# Antibody Fv design against an RHS repeat protein from Selenomonas

Target sequence: MLLSYRYDELGRKISQTDITGRQVNNRFDKSNQLVDICNEFDQSIVSFARDADGAIQKITHANGMWQDIAYDADKNIVSLTVATPDKILAQNTYRYDGNGQRIEKNELTGHNTTL

Starting Fv, numbered sequentially along each chain: VH: QVQLVQSGAEVKKPGSSVKVSCKASGGTFRNYAISWVRQAPGQGLEWMGWIRIIYDKTNYAQKFQGRVIITADESSNTAYMELNSLKSEDTAVYYCAKFLYERGYGGLLLRFYGLDIWGQGTMVTVSS VL: DIVLTQTPLSLPVSLGDQASISCRSSQSIVDTFGNTLFHWYLQKPGQSPKLLIYKVSNRFSGVPDRFSGSGSGTDFTLKISRVEAEDLGVYFCSQIGPGLRITFGAGTKLELK

A model of the two together, with the target as the first chain:
């Protein structure tokens, strides 16, 4: 299946159109980071919330799925949650040593992996 | 409640430009999409374009592409419409109006419908 | 672009009459969520337009229940069950297409006989 793409002067993909004519449009903040993906009616399909450093903190989907991501001061991921409106699908926490190596993963299901 | 208050009437000469302001009060301005719609005397409504405030993104009707500039200033909660190279046919009342919108899950998703709040209109007269 | 054709362009009535205004769209357009972005506005003399009906049949806040909207595909209708003096003015249909591009019908003037 062939897709049609449009790009801005910075080479960023700003839109995508499939063979049926359905269009997806990418929206960027003033720091040129992707913050929203919209349909042809400018209705949000996926939204990205970011911290002051630009790291993604939350992803929200039009179907109600969401993902939360937390970071430590060194920008390692320390928490990841994936959920639907009705239930949490995954909820993981991670720990790191002084060199940034992941040394522990804790899963919501009670399965802990020491690395 | 949400209100849109526009700048006052203007009399302009052909070939000049006009810039109409639209100040919003109430609500959360950065979430708005603002359309500009004009109405020539005795005529119907003509959509000119819109701006999505949060993205500083515009879309213009083809008839006005190249002559209209729509902007917004979040610090003053004000949208602007500038129409250049004025002609006598541009004599009209110019309205700003915001889209009715609704949030989806998590309050982050916006869906836009009709124009629920309109400014009072700004008469622009272009005469030689 | 979408073309909206309103009929009639002028609708003379007596107070208390039922009124019906038709609007035909050149395209059947449904958004990703299954909504038809078709709306009705009333512009009373000397006033800005006001939203009456959105998404075909939803009355906007403060709109009396004598107003009803219906339709699907390309054919839409606004009905007023008993016309009151405050209902006089020009009715515009409108449809929002891709790119949030707005089309208006030419208007129907509801006026006394």
């Amino acid at each position: 299946m062939l897709l049609s793409y449009r790009y801005d002067e910075l080479g960023r993909k700003i839109s995508q159109t499939d063979i049926t004519g359905r269009q997806v449009n990418n929206r960027f903040d003033k720091s040129n980071q992707l913050v929203d993906i919209c349909n042809e009616f400018d209705q949000s399909i996926v939204s990205f919330a970011r911290d002051a450093d630009g790291a993604i903190q939350k992803i929200t989907h039009a179907n109600g799925m969401w993902q939360d991501i937390a970071y430590d001061a060194d920008k390692n991921i320390v928490s990841l949650t994936v959920a639907t409106p009705d239930k949490i699908l995954a909820q993981n926490t991670y720990r790191y040593d002084g060199n940034g190596q992941r040394i522990e993963k804790n899963e919501l299901t009670g399965h802990n992996t020491t690395l | 409640q949400v209100q849109l208050v526009q700048s006052g009437a203007e009399v302009k000469k052909p070939g000049s430009s006009v810039k109409v302001s639209c100040k919003a009060s109430g609500g959360t301005f950065r979430n708005y999409a603002i359309s500009w719609v004009r109405q020539a005397p005795g005529q119907g409504l003509e959509w000119m374009g819109w701006i999505r405030i949060i993205y500083d993104k515009t879309n213009y009707a083809q008839k006005f592409q190249g002559r209209v500039i729509i902007t917004a200033d979040e610090s003053s909660n004000t949208a602007y419409m500038e129409l250049n190279s004025l002609k006598s046919e541009d004599t009209a009342v110019y309205y700003c109006a915001k889209f009715l919108y609704e949030r989806g899950y998590g309050g982050l998703l916006l869906r836009f419908y009709g124009l629920d709040i309109w400014g009072q209109g700004t008469m622009v007269t272009v005469s030689s | 672009d979408i073309v909206l054709t309103q009929t009639p362009l002028s609708l003379p009535v007596s107070l208390g009459d039922q009124a019906s205004i038709s609007c035909r769209s050149s395209q059947s357009i449904v958004d990703t969520f299954g909504n038809t972005l078709f709306h009705w506005y009333l512009q009373k003399p000397g006033q800005s337009p006001k939203l009456l009906i959105y998404k075909v049949s939803n009355r906007f806040s403060g709109v009396p229940d004598r107003f009803s909207g219906s339709g699907s595909g390309t054919d839409f209708t606004l009905k007023i069950s008993r016309v009151e003096a405050e209902d006089l003015g020009v009715y515009f249909c409108s449809q929002i297409g891709p790119g949030l591009r707005i089309t208006f019908g030419a208007g129907t003037k509801l006026e006394l006989k």

Every statement about binding rests on predicted structures, and nothing here is measured.

## Trial 1: heavy Tyr105Phe, light Gly97Tyr

Heavy tyrosine 105 to phenylalanine removes a hydroxyl from CDR-H3, and light glycine 97 to tyrosine adds a ring to CDR-L3. The starting design has no reliable placement on the target, so its contacts are unknown. Predicted binding is reduced. The variant's placement is also uncertain, leaving no structural explanation.

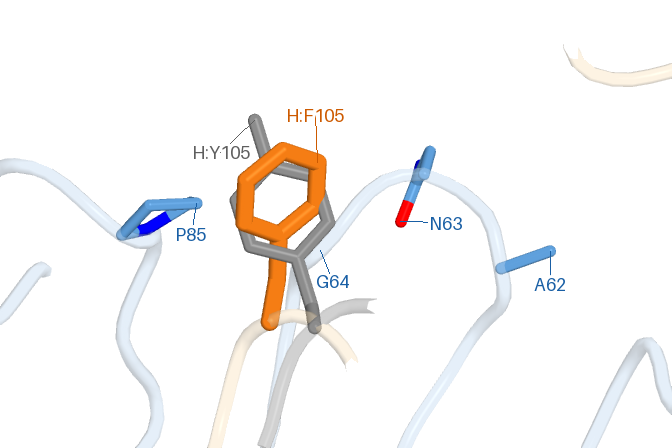
Heavy Tyr105Phe with target Ala62, Asn63, Gly64 and Pro85; in close-ups the old side chain is gray, the new one orange and the target blue. In every panel, a dashed line is a polar contact in that particular model; the text goes by what most predictions agree on, which may be fewer bonds.

## Trial 2: heavy Tyr55Ala, light Phe33Tyr

The starting design now receives heavy tyrosine 55 to alanine in CDR-H2 and light phenylalanine 33 to tyrosine in CDR-L1. The variant is predicted to bind worse. It has no dependable orientation from which to infer why.

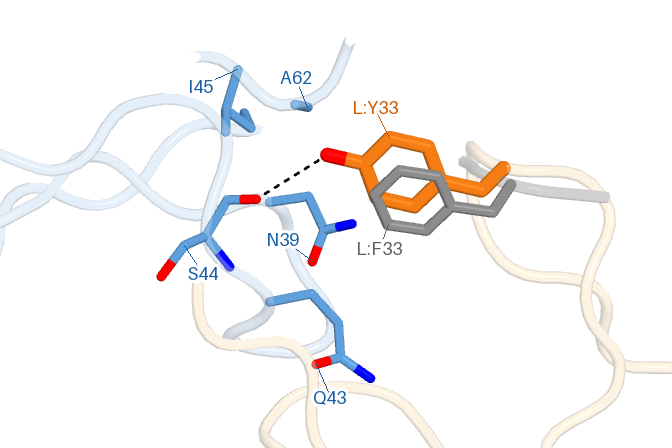
Light Phe33Tyr with target Asn39, Gln43, Ser44, Ile45 and Ala62.

## Trial 3: heavy Leu109Ile, heavy Arg111Tyr

Both mutations lie in CDR-H3: heavy leucine 109 to isoleucine and heavy arginine 111 to tyrosine. Predicted binding is essentially unchanged. With the interface still undefined, this says little about what either position tolerates, and the starting design stays.

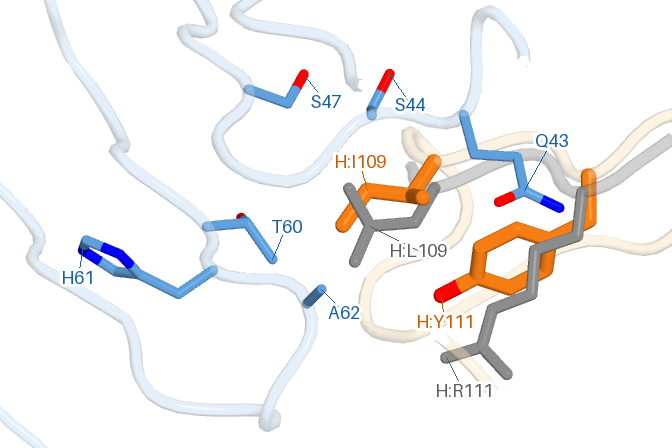
Heavy Leu109Ile and Arg111Tyr with target Gln43, Ser44, Ser47, Thr60, His61 and Ala62.

## Trial 4: heavy Tyr105Phe, heavy Leu109Lys, light Ile29Val, light Asp31Phe

Heavy tyrosine 105 to phenylalanine and leucine 109 to lysine in CDR-H3 accompany light isoleucine 29 to valine and aspartate 31 to phenylalanine in CDR-L1. Together they are expected to hurt binding. Again there are no trustworthy contacts to interpret.

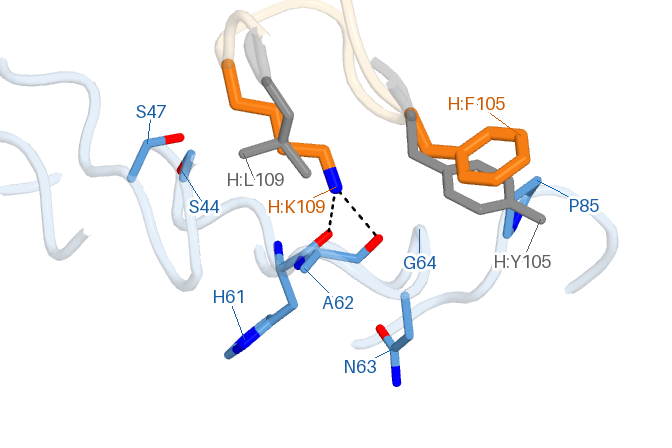
Heavy Leu109Lys and Tyr105Phe with target Ser44, Ser47, His61, Ala62, Asn63, Gly64 and Pro85.

## Trial 5: heavy Lys57Arg, heavy Gly106Phe

Heavy lysine 57 to arginine keeps a positive charge in CDR-H2, while heavy glycine 106 to phenylalanine adds a ring to CDR-H3. The variant is predicted to bind far more tightly and becomes the best design so far.

The Fv now has a well-defined position. Heavy Phe106 lies against target Lys58, Thr60 and Trp66, and heavy Arg57 rests on target Arg27 despite their like charges. The ring plausibly anchors the loop by covering strand surface that glycine cannot, though the mutations are not tested separately.

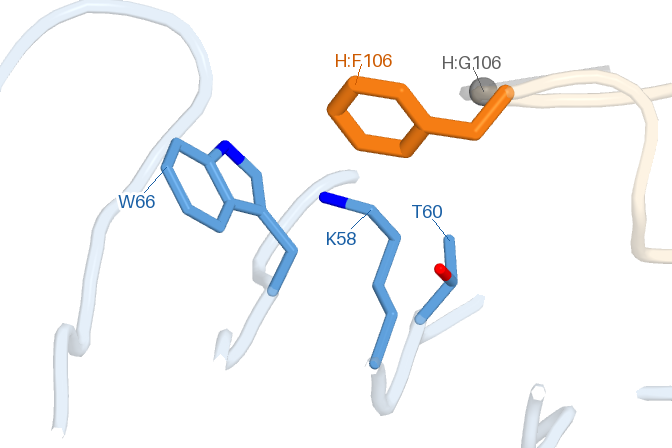
Heavy Gly106Phe with target Lys58, Thr60 and Trp66.

## Trial 6: heavy Phe106Asp, heavy Leu109Asp

The mutations are heavy phenylalanine 106 to aspartate and heavy leucine 109 to aspartate. Phe106 covers the Trp66 patch. Leu109 nestles against target Ser44 through Ser47, Thr60 and His61, with a backbone hydrogen bond to Ser47.

Predicted binding is sharply reduced, and the defined binding mode disappears. Carboxylates are costly to strip of water and probably make poor substitutes for these hydrophobic side chains.

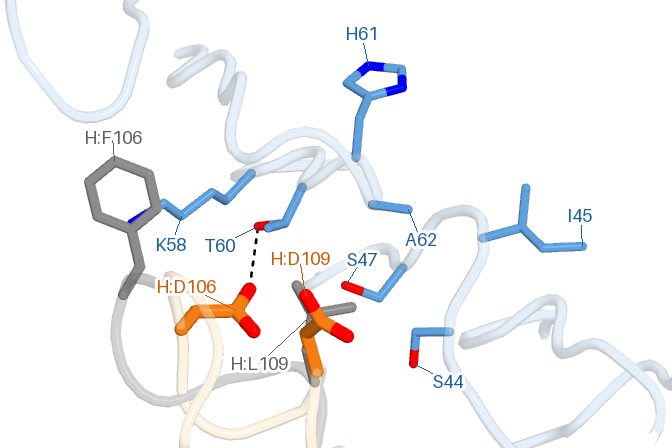
Heavy Leu109Asp and Phe106Asp with target Ser44, Ile45, Ser47, Lys58, Thr60, His61 and Ala62.

## Trial 7: light Val30Met, light Leu100Gln

Light valine 30 to methionine alters a CDR-L1 residue that grazes target Phe41. Light leucine 100 to glutamine replaces a CDR-L3 residue resting on target Asp42. The pair is expected to reduce affinity.

Met30 still only grazes Phe41, and Gln100 merely brushes target Glu40, Phe41 and Asp42. Heavy Tyr55 and Asp56 also lose contact with target Val35 and Lys30, respectively, suggesting a looser fit overall.

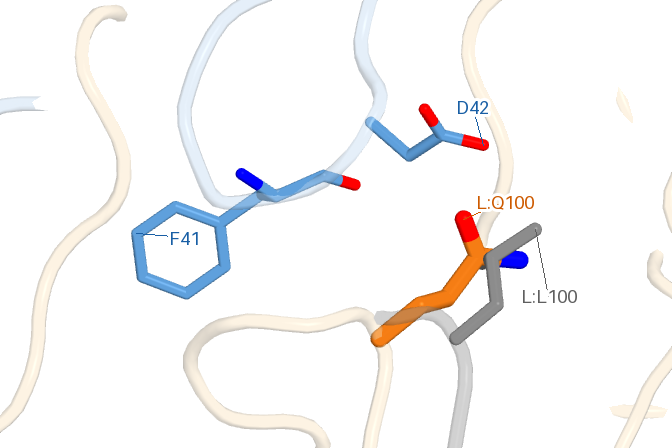
Light Leu100Gln with target Phe41 and Asp42.

## Trial 8: heavy Leu108Asn, light Gly97His

Heavy leucine 108 to asparagine changes a CDR-H3 contact with target Ser47. Light glycine 97 to histidine enlarges a residue just within reach of target Phe41. The variant is predicted to bind much worse and has no credible placement. Lost hydrophobic packing may contribute, but the histidine could also be responsible.

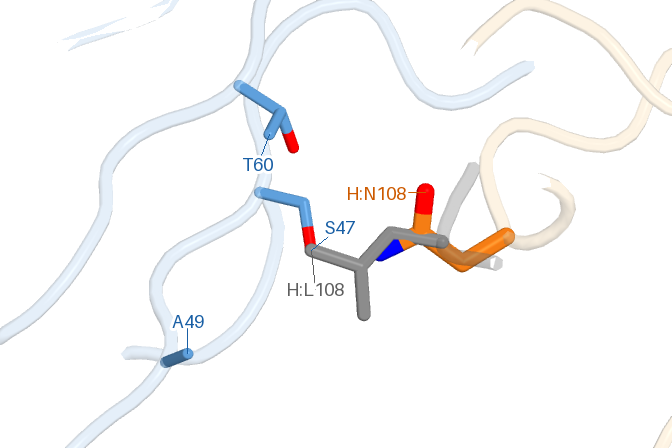
Heavy Leu108Asn with target Ser47, Ala49 and Thr60.

## Trial 9: heavy Arg30Asn, heavy Phe106Ser

Heavy arginine 30 to asparagine changes a CDR-H1 residue skimming target Asp29, and heavy phenylalanine 106 to serine removes the ring from the Trp66 patch. Weaker binding is predicted.

Asn30 has no consistent partner, while Ser106 scarcely reaches target Lys58 and Thr60. Light Leu37 gains target Phe41, but heavy Asp56 loses target Lys30 and heavy Leu109 loses target Ile45. Serine is probably too small to cover the patch, although Asn30 may share the cost.

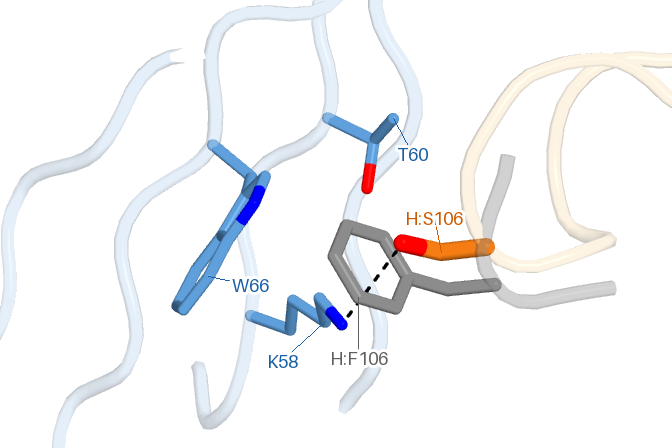
Heavy Phe106Ser with target Lys58, Thr60 and Trp66.

## Trial 10: heavy Tyr55Ala, light Ile96Ser

Heavy tyrosine 55 to alanine returns, paired with light isoleucine 96 to serine in CDR-L3. Tyr55 sits against target Arg27, Val35 and Asp36 and hydrogen-bonds to Asp36, whereas Ile96 only brushes target Phe41.

These mutations are expected to hurt binding greatly, and the placement becomes uncertain. Alanine offers neither ring nor hydroxyl, making it the likelier cause, though Ser96 might also disturb its loop.

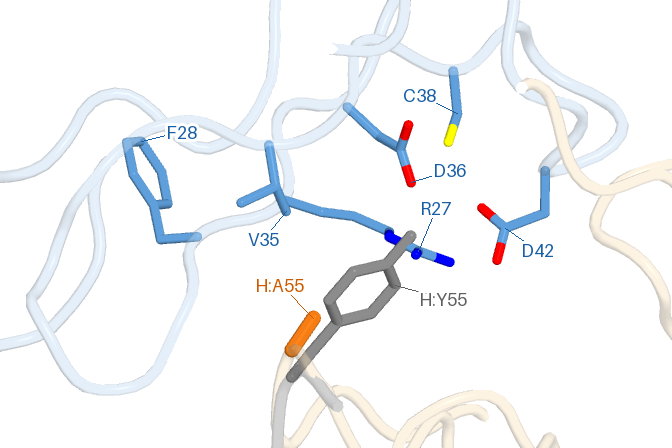
Heavy Tyr55Ala with target Arg27, Phe28, Val35, Asp36, Cys38 and Asp42.

## Trial 11: heavy Leu109Ile, light Gly97His

Heavy leucine 109 to isoleucine reshapes the side chain lodged between target Ser44 and His61, and light glycine 97 to histidine is again tried beside target Phe41. The variant is predicted to bind far more weakly.

Ile109 loses the leucine's packing, and its backbone bonds to Ser44 instead of Ser47. Heavy Leu110 and Arg111 gain contacts with target Ser44 and Gln43, respectively, while heavy Phe106 leaves target Thr60 and heavy Asp56 leaves target Lys30. Branching near the backbone may shift the loop. Light His97 adds no real packing and, as in trial 8, cannot be excluded as a cause.

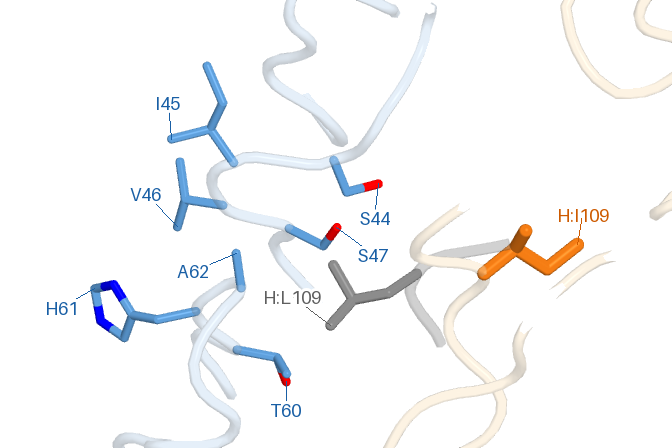
Heavy Leu109Ile with target Ser44, Ile45, Val46, Ser47, Thr60, His61 and Ala62.

## Trial 12: heavy Phe112Leu, light Asp31Glu

Heavy phenylalanine 112 to leucine shrinks a CDR-H3 residue that hardly meets target Asp42. Light aspartate 31 to glutamate lengthens one that contacts target Phe41 and Gln43, hydrogen-bonding to the latter. Predicted binding is improved, and both mutations are carried forward.

Heavy Leu112 makes a backbone hydrogen bond to Gln43. Light Glu31 keeps only Phe41, and light Phe33 moves from Gln43 to target Ile45. With contacts both gained and lost, the reason for the improvement is unclear.

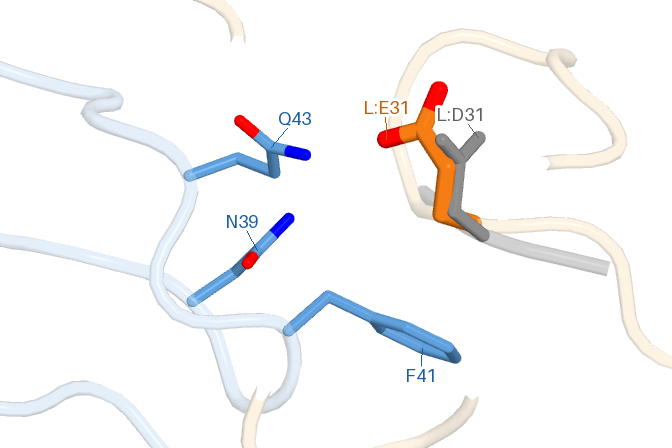
Light Asp31Glu with target Asn39, Phe41 and Gln43.

## Trial 13: heavy Leu109Asn, heavy Arg111Leu

Heavy leucine 109 to asparagine makes the residue between target Ser44 and His61 polar. Heavy arginine 111 to leucine replaces a side chain bonded to the Ser44 backbone. A large loss of affinity is expected.

Asn109 hydrogen-bonds to Ser44 and Ser47 but packs only against Ser44, and Leu111 just skims target Gln43. CDR-L1 also rearranges around target Phe41. The new bonds apparently cannot offset the lost packing and arginine bond.

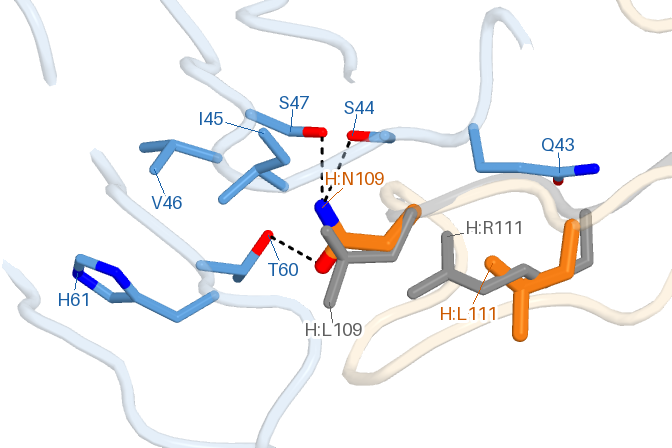
Heavy Leu109Asn and Arg111Leu with target Gln43, Ser44, Ile45, Val46, Ser47, Thr60 and His61.

## Trial 14: heavy Arg57Lys, heavy Tyr105Arg, heavy Leu112Phe, light Gly97Trp

Heavy arginine 57 to lysine, beside target Arg27, and heavy leucine 112 to phenylalanine, beside target Gln43, restore starting residues. Heavy tyrosine 105 to arginine replaces a contact with target Pro85, and light glycine 97 to tryptophan adds bulk near target Phe41. The combination is predicted to bind better and becomes the best design so far.

Light Trp97 lies against Phe41 and Gln43, and light Glu31 bonds to Gln43. Heavy Arg105 rests on target Trp66 and makes a backbone hydrogen bond to target Thr60. Heavy Lys57 stays near Arg27 but forms a salt bridge with target Asp42, which heavy Arg52 releases. Heavy Arg30 pairs with target Asp29, and heavy Leu108 reaches target Phe48, while heavy Phe112 disengages and heavy Phe106 loses Thr60. Added packing against aromatic residues plausibly helps, but no mutation can be credited alone.

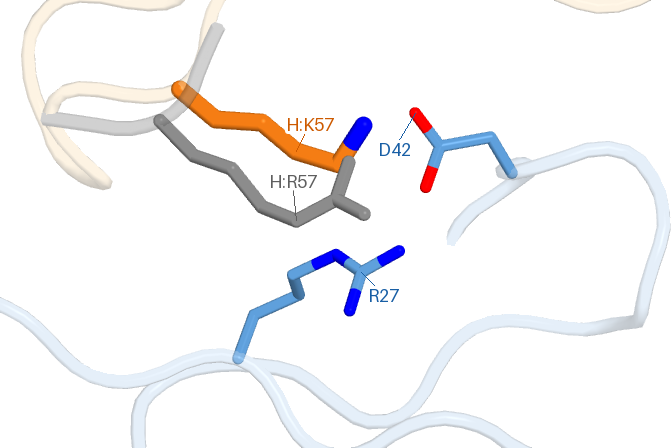
Heavy Arg57Lys with target Arg27 and Asp42.

## Trial 15: heavy Tyr55Arg, light Gly99Ser

Heavy tyrosine 55 to arginine replaces the ring against target Arg27, Val35 and Asp36. Light glycine 99 to serine changes a CDR-L3 residue grazing target Phe41. Predicted binding is greatly reduced, with no reliable orientation remaining. Arginine may lose the ring's fit and repel Arg27, while serine could restrict the light-chain loop.

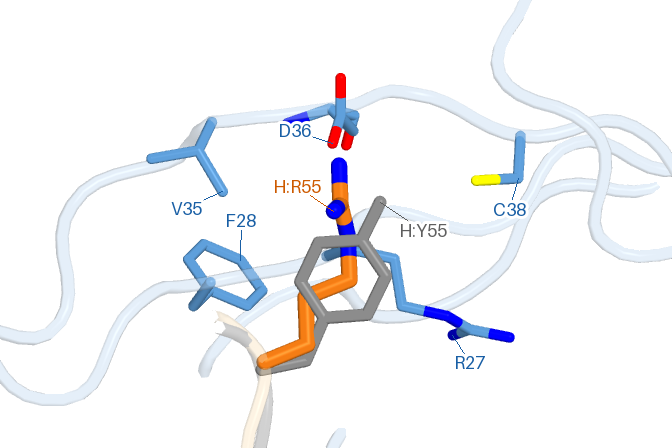
Heavy Tyr55Arg, overlaid on the earlier design's pose, with target Arg27, Phe28, Val35, Asp36 and Cys38.

## Final design

The best design overall comes from trial 14: VH: QVQLVQSGAEVKKPGSSVKVSCKASGGTFRNYAISWVRQAPGQGLEWMGWIRIIYDKTNYAQKFQGRVIITADESSNTAYMELNSLKSEDTAVYYCAKFLYERGRFGLLLRFYGLDIWGQGTMVTVSS VL: DIVLTQTPLSLPVSLGDQASISCRSSQSIVETFGNTLFHWYLQKPGQSPKLLIYKVSNRFSGVPDRFSGSGSGTDFTLKISRVEAEDLGVYFCSQIWPGLRITFGAGTKLELK

It carries heavy Arg105 and Phe106 and light Glu31 and Trp97 as its changes from the start. It is predicted to bind far better, with a confidently modelled interface.

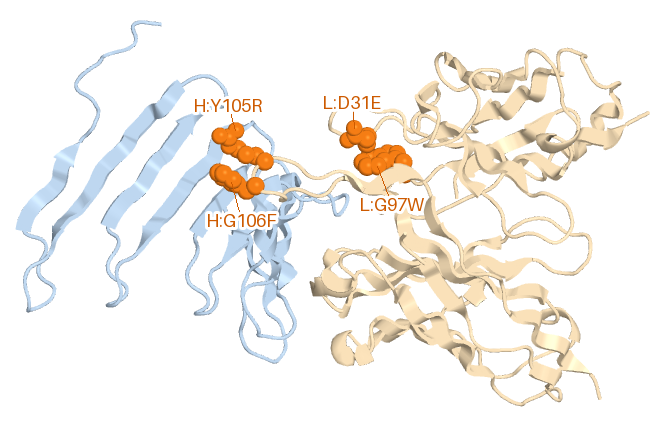
The final complex, with the target pale blue, the binder pale orange and side chains that differ from the start as orange spheres.

## What this target wants

The predictions favor a hydrophobic CDR-H3 across the target's strands: an aromatic ring at heavy 106 against Lys58 and Trp66, leucine at heavy 108 over Ser47 to Ala49, and leucine at heavy 109 between Ser44 and His61. Heavy Arg105 and Arg111 flank these with hydrogen bonds. Heavy Tyr55 supplies both a ring for target Val35 and a hydroxyl for target Asp36.

Around the target's Phe41 to Gln43 loop, the favored design offers a large aromatic at light 97 and hydrogen-bonding side chains at light 31 and 32. Heavy Arg30, Lys57 and Glu74 complement the charges of target Asp29, Asp42 and Lys30, respectively.

The predictions disfavor small polar or acidic replacements for the CDR-H3 hydrophobes, isoleucine at heavy 109, loss of heavy Tyr55 and histidine at light 97. Each comes with other mutations, so these individual preferences remain inferences.